# A minibinder against a DUF2004 protein, residue by residue

The target is a DUF2004 domain-containing protein from Clostridium.

Target sequence: MKSSDIIEYLEQNGLEEVEQLEQNDEYILIKFFYDFDKDEVKAAENYANEECDFEADSDEWYDEFYMPYLKDIALDNVEGIIEDAMEELDIEGKYRQMENDSKSLGYIKFIVVFTKIDSEIDLDEVLNDFND

Starting binder sequence: HETPEEKRERKIKLLMRLVERFIEIQLVVLLQEAKGELKEKVKDLIRQARELFKELFYDPDVDIKAAKKRFKELQKEQKELAAER

Co-folded model of the target and the binder:
């Protein structure tokens, strides 16, 4: 299980700033971003404008319509990429969305842990123990 | 505990959502901006993406791995066409 192969796979599938955080004999921990492209941002704006009764830039517009729309896109895409990586590289993985470092609207931050198929490691515990 | 059948259904539904969003967000927007020969190429890409969606929806024996590979090829082509815009 090579960290460089995993990182390359994730980058080739469009994930950004893919960085190994930790590697040992048991697992590899990686941070990455899902950056929204201009089309996704525009679609989220249109959705929020059509569905929200409040003005653009309001807390309700952002919190209840715009960001949930984008989060669903990011979660679905990341789920597909991580499942594909597990199949192609013959590894097990589990990921989580992390809090953004700022209130930026253009990305969602994730961490993922990978291990060998037959590992007995509890991936949830690795993720739970991680502090950014 | 997810059974193999439940996992297959979840993967198909996920891929269908991804293909549908790809059409609605990336391809339709590109179509509206495209002109001439580029517009015809985008229309053909939309047709191919819709065919993939129908395959996922109607074919109970669909090969998910092959469908994912085909979707990645469509995404690559969209990026190439978008660069021509």
């Amino acid at each position: 299980m090579k960290s460089s192969d995993i990182i390359e796979y994730l980058e080739q599938n469009g994930l950004e700033e893919v960085e190994q955080l930790e590697q040992n004999d048991e697992y590899i921990l990686i941070k990455f971003f899902y950056d929204f492209d201009k089309d996704e941002v525009k679609a989220a704006e249109n959705y929020a404008n059509e569905e929200c009764d409040f003005e653009a830039d309001s807390d309700e517009w952002y919190d209840e319509f715009y960001m949930p729309y984008l989060k669903d896109i990011a979660l679905d895409n990341v789920e597909g990429i991580i499942e594909d990586a597990m199949e192609e590289l013959d590894i097990e993985g589990k990921y989580r969305q992390m809090e953004n470092d700022s209130k930026s609207l253009g990305y969602i931050k994730f961490i993922v842990v990978f291990t060998k198929i037959d590992s007995e490691i509890d991936l949830d515990e690795v993720l739970n123990d991680f502090n950014d | 505990h997810e059974t193999p059948e439940e996992k297959r259904e979840r993967k198909i539904k996920l891929l269908m959502r991804l293909v549908e969003r790809f059409i609605e967000i990336q391809l339709v927007v590109l179509l509206q901006e495209a002109k001439g020969e580029l517009k015809e190429k985008v229309k053909d890409l939309i047709r191919q993406a819709r065919e993939l969606f129908k395959e996922l929806f109607y074919d109970p024996d669909v090969d998910i791995k092959a469908a994912k590979k085909r979707f990645k090829e469509l995404q690559k082509e969209q990026k190439e066409l978008a660069a021509e815009r």

All structures and outcomes here are computed predictions, and none has been checked by experiment.

## 1. Leu18 to Ile

After the replacement of Leu18 with Ile in its first helix, the binder is predicted to bind more tightly than the starting design. The leucine lies against target Asp76 and Asn77. Isoleucine keeps only Asp76, and binder Lys68 also loses its salt bridge to target Glu87, so the contacts do not explain the gain. This mutant becomes the template, the best design so far, on which the next is built.

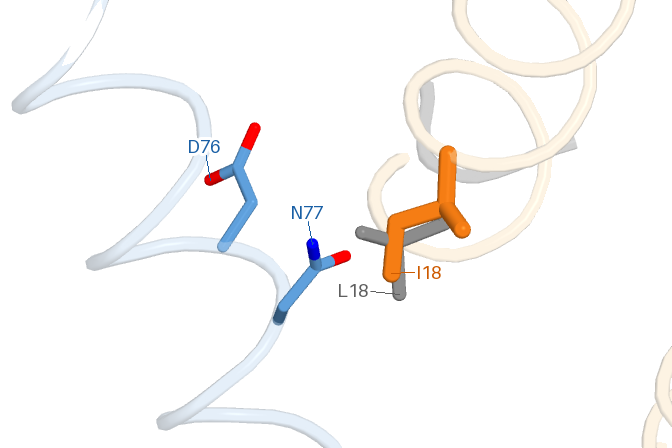
Leu18 to Ile, with the old side chain in gray, the new one in orange, and target Asp76 and Asn77 in blue. The close-ups each come from a single predicted structure, whose polar contacts are dashed; a bond that most other predictions lack is treated as absent in the text.

## 2. Leu14 to His

The Leu14 to His mutant is predicted to be a far weaker binder than the template. One turn before position 18, Leu14 rests on target Asp76 and Glu79; with histidine, the binder cannot be placed reliably. A flat, polar ring is presumably a poor substitute for aliphatic packing, even beside acidic residues. Leu14 stays.

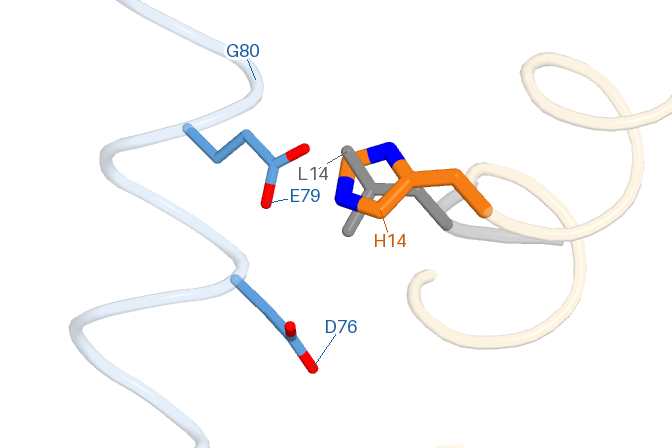
Leu14 to His, beside target Asp76, Glu79 and Gly80.

## 3. Ile25 to Phe

Modelled binding after Ile25 to Phe falls far below that of the template. Farther along helix 1, Ile25 fits against target Asp39, Glu40 and Ala43, whereas the mutant has no convincing bound arrangement. I suspect the ring is too bulky to lie against this target helix. The template is unchanged.

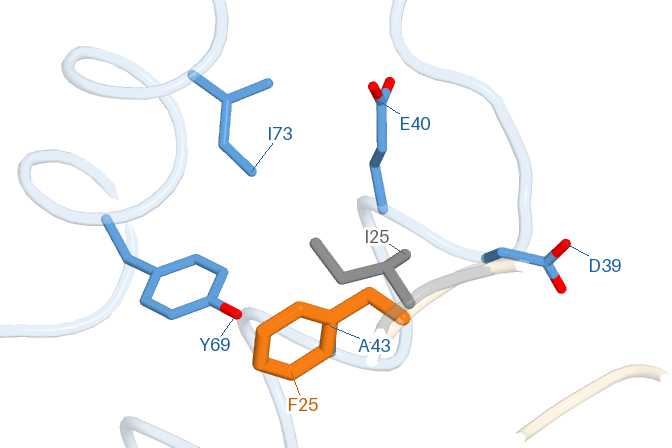
Ile25 to Phe, laid onto the template's pose, with target Asp39, Glu40, Ala43, Tyr69 and Ile73.

## 4. Arg17 to Gly

As I read the prediction, Arg17 to Gly is a large loss for binding. From helix 1, the arginine forms a salt bridge with target Asp76, while glycine makes no lasting contact. Glycine also tends to destabilize helices, so the cost may reflect both the missing charge pair and a looser backbone. Arg17 is kept.

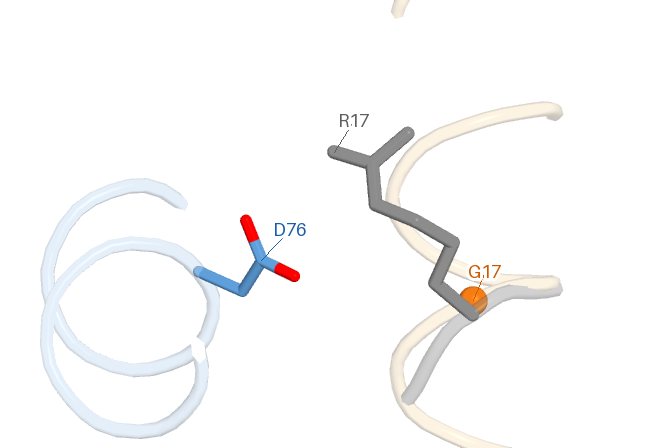
Arg17 to Gly, with target Asp76.

## 5. Ile25 to Val

Relative to the template, Ile25 to Val makes the computed interaction weaker. Shorter by a methyl group, valine still touches target Glu40 and Ala43 but loses Asp39. Binder Val29 now settles against target Asp39, Lys42 and Ala43, while binder Arg10 loses its salt bridge to target Glu79. Taken with the phenylalanine result, this suggests a site that is particular about size, and Ile25 remains.

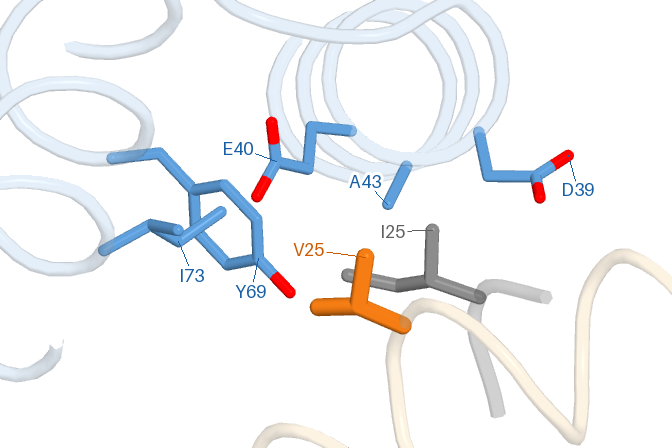
Ile25 to Val, among target Asp39, Glu40, Ala43, Tyr69 and Ile73.

## 6. Arg17 to Glu

For Arg17 to Glu, predicted affinity is sharply down. Where the template pairs Arg17 with target Asp76, the mutant finds no dependable docking position. Glutamate suits a helix much better than glycine, yet both fare badly, which points to the lost salt bridge, probably compounded here by repulsion. The replacement is dropped.

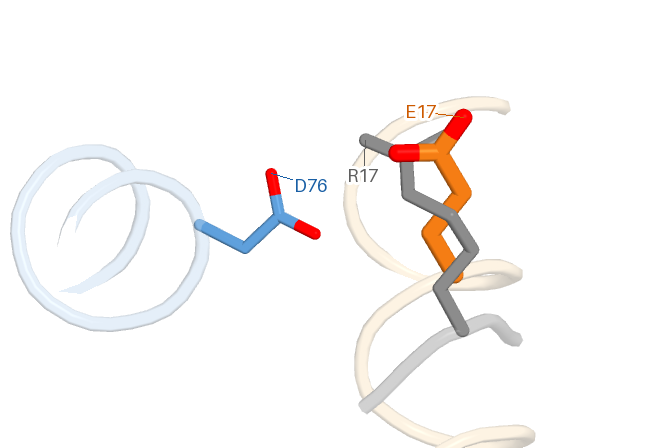
Arg17 to Glu, with target Asp76.

## 7. Leu74 to Phe

After Leu74 to Phe, the binder is expected to bind much as before. Neither side chain at this helix 3 position steadily engages the target. A salt bridge appears between binder Lys72 and target Asp84 without evident benefit, and the template keeps its leucine.

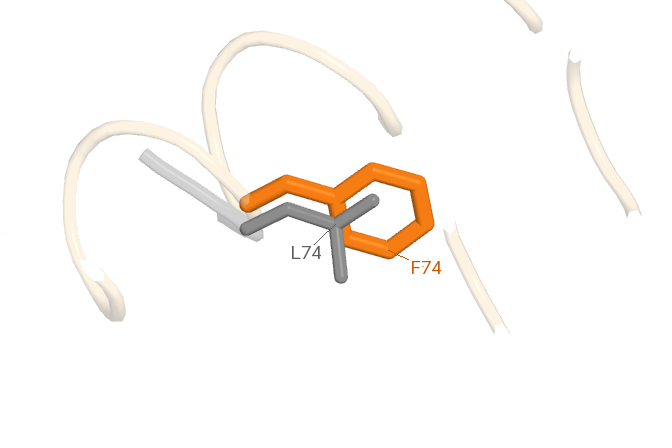
Leu74 to Phe, with no target residue near enough to draw.

## 8. Leu81 to Arg

Built from the same template, the Leu81 to Arg mutant is predicted to be neither stronger nor weaker. Near the end of helix 3, neither leucine nor arginine holds a contact with the target. Extra positive charge seems to do little without a partner, even against so acidic a protein. Leu81 stays.

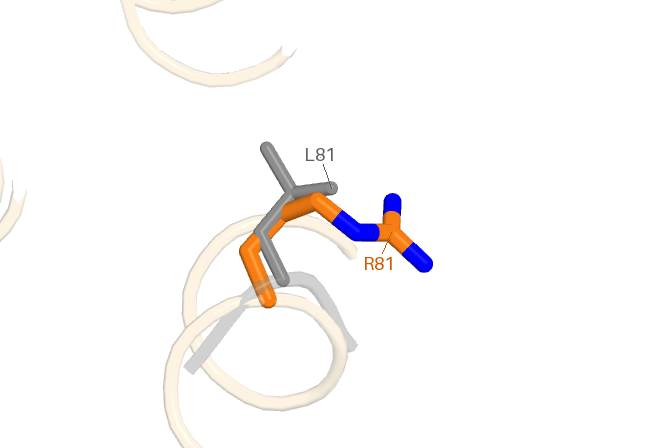
Leu81 to Arg, with no target residue close enough to show.

## 9. Ile18 to Ala

In the model, binding after Ile18 to Ala drops steeply from the template's level. Isoleucine leans on target Asp76, but with alanine no trustworthy complex emerges. A methyl group is probably too short to fill this part of the interface, so the template is unchanged.

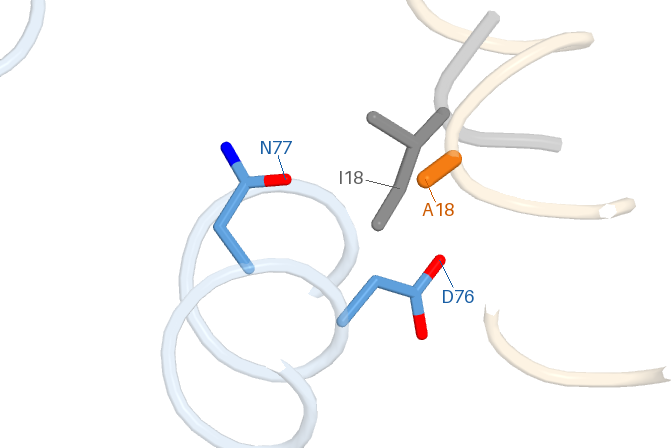
Ile18 to Ala, near target Asp76 and Asn77.

## 10. Ile18 to Arg

The way I see it, Ile18 to Arg is a predicted gain for binding. Arginine keeps the packing against target Asp76, extends it to Asn77, and forms a hydrogen bond with that asparagine. Its aliphatic stem plausibly supplies the bulk that alanine lacks, while its charged tip suits the polar, acidic surroundings.

Elsewhere, binder Gln26 and Lys72 gain hydrogen bonds to target Glu40 and Tyr9, respectively, and binder Lys68 recovers its salt bridge to target Glu87. This mutant is the new template.

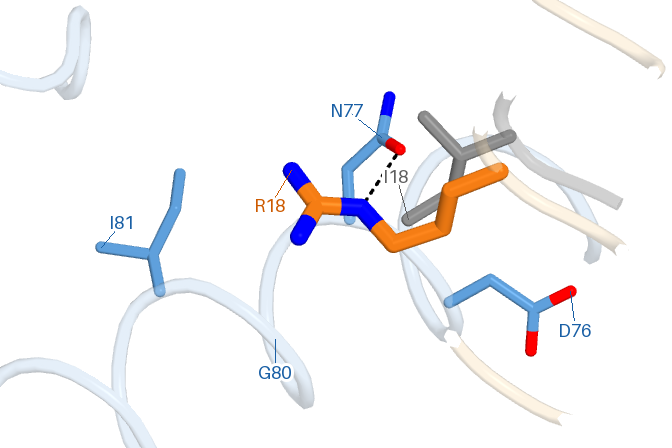
Ile18 to Arg, with target Asp76, Asn77, Gly80 and Ile81.

## 11. Leu14 to Arg

Relative to the new template, Leu14 to Arg makes the modelled interaction far weaker. Leucine's neighbors, target Asp76 and Glu79, look like natural partners for arginine, yet the mutant's placement becomes uncertain. I infer that leucine's fit matters more here than complementary charge. The replacement is not carried forward.

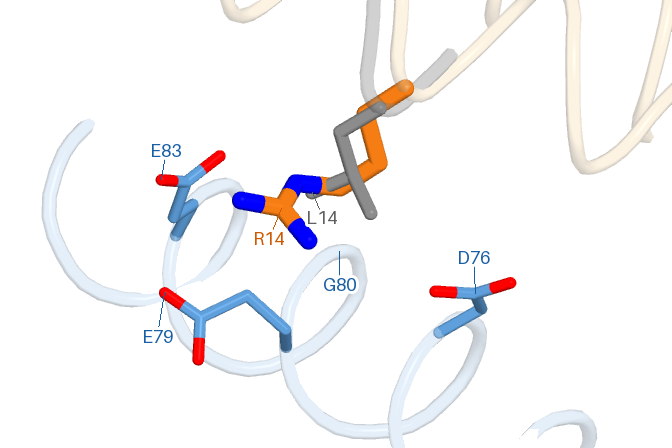
Leu14 to Arg, beside target Asp76, Glu79, Gly80 and Glu83.

## 12. Lys11 to Asp

With Lys11 to Asp, computed affinity is down. Early in helix 1, the lysine forms a salt bridge with target Glu87; aspartate instead puts a negative charge close to both Glu83 and Glu87. Binder Lys7 picks up a salt bridge to target Glu83, apparently too little to offset the lost pairing and the repulsion. The template stands.

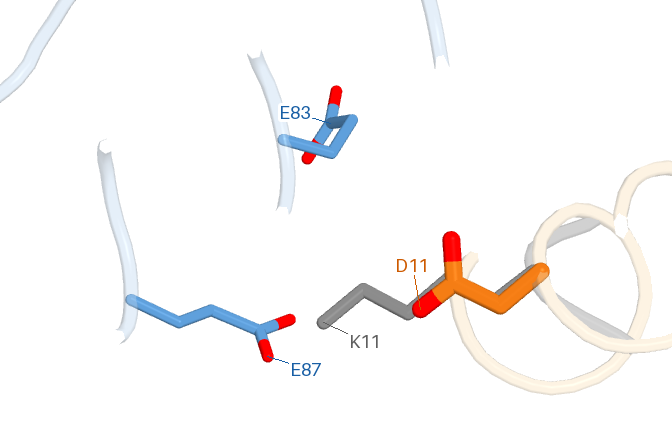
Lys11 to Asp, near target Glu83 and Glu87.

## 13. Leu14 to Lys

After Leu14 to Lys, the binder is expected to bind far more loosely. The template has leucine seated on target Asp76 and Glu79, while this mutant has no well-defined binding mode. Lysine is slimmer than arginine and does no better. With histidine also faring badly, the likeliest reading is that this position needs a compact, nonpolar side chain. Leu14 is retained.

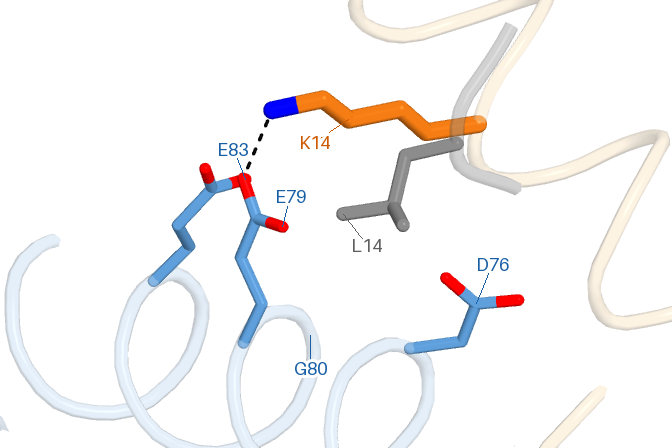
Leu14 to Lys, beside target Asp76, Glu79, Gly80 and Glu83.

## 14. Gln26 to Ala

Set against the template, the Gln26 to Ala mutant is predicted to be the stronger binder. This helix 1 glutamine hydrogen bonds to target Asp37 and Glu40, whereas alanine has no persistent contact. Meanwhile, binder Arg21 and Glu24 come to rest against target Tyr69, with Glu24 also hydrogen bonding to it. Arg21 gives up its packing on target Asp72 and its hydrogen bond to that residue's backbone, and binder Arg10 loses its salt bridge to target Glu79.

The smaller side chain may let the helix settle toward Tyr69, and alanine's preference for helices could also help. Hydrogen bonds at a surface compete with water, so losing them need not cost much. Ala26 joins Arg18 in the template.

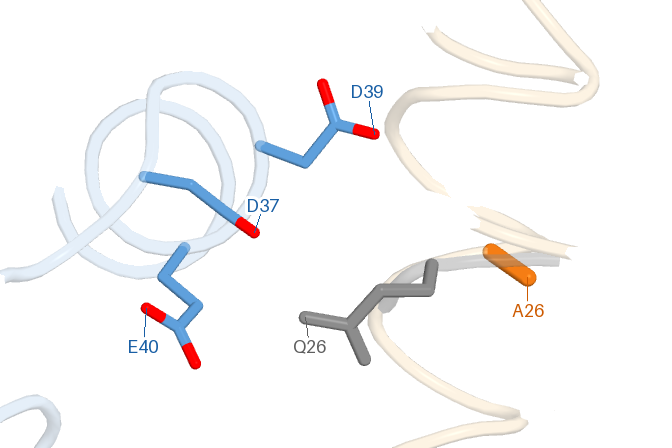
Gln26 to Ala, with target Asp37, Asp39 and Glu40.

## 15. Gln78 to Trp

Predicted binding after Gln78 to Trp moves neither up nor down to any real extent. On helix 3, tryptophan preserves glutamine's hydrogen bond to target Asp39 and adds packing against it. Binder Val28 gains contact with target Lys42, while binder Gln32 and the Arg85 backbone hydrogen bond to target Asn46 and Lys38, respectively. However, binder Glu24 stops packing against target Tyr69, and binder Val29 leaves target Lys42 and Ala43. The gains and losses seem to cancel, and Gln78 stays.

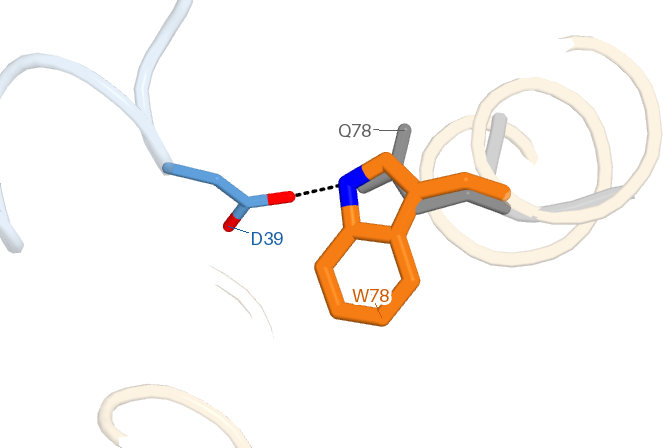
Gln78 to Trp, next to target Asp39.

## 16. Lys11 to Arg

To my eye, Lys11 to Arg is a non-event for modelled binding. Arginine maintains the salt bridge to target Glu87, lies against that residue, and also pairs with target Glu83. Considering the aspartate result too, the sign of the charge appears to matter more than which basic residue carries it. The template keeps Lys11.

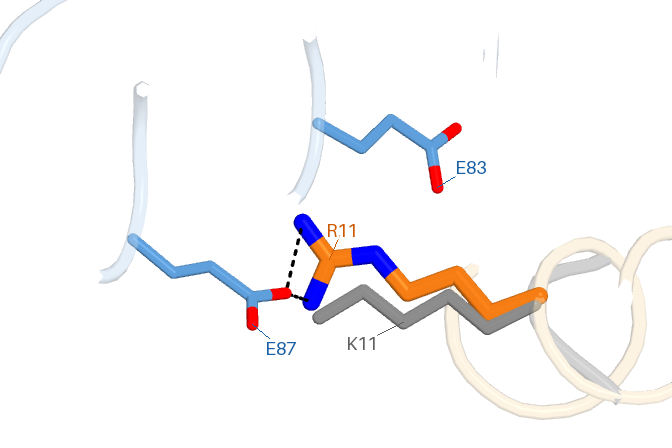
Lys11 to Arg, near target Glu83 and Glu87.

## What this target wants from a binder

The best design carries Leu18 to Arg, reached by way of Ile, and Gln26 to Ala. It is predicted to bind far better than the starting design, and its interface is modelled with confidence.

Final binder sequence: HETPEEKRERKIKLLMRRVERFIEIALVVLLQEAKGELKEKVKDLIRQARELFKELFYDPDVDIKAAKKRFKELQKEQKELAAER

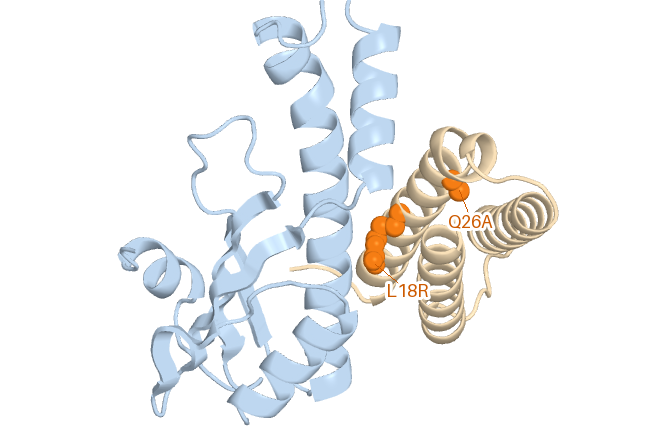
The final complex, with the target in pale blue, the binder in pale orange, and the changed side chains, Arg18 and Ala26, as orange spheres.

The predictions favor a helix that places basic residues directly opposite the target's acidic ones. Helix 1 carries most of the interface, with binder Arg10, Lys11 and Arg17 pairing with target Glu83, Glu87 and Asp76, respectively. Binder Arg21 and Glu24 engage target Tyr69, and binder Val28 and Val29 cover target Ala43. Helix 3 adds support through Lys68 and Lys72 around target Asp84, and through Gln78 at target Asp39, although the replacements tried at binder positions 74, 78 and 81 make little difference.

Among the side chains tried, the predictions prefer leucine at binder position 14, isoleucine at 25, and arginine at 17, with either lysine or arginine at 11. Position 18 does best with arginine, which both packs and hydrogen bonds, and position 26 does better with alanine than with glutamine. They argue against acidic residues at 11 or 17, stripping the side chain back at 17 or 18, going larger or smaller at 25, and putting a polar or basic residue at 14, however inviting its acidic neighbors look.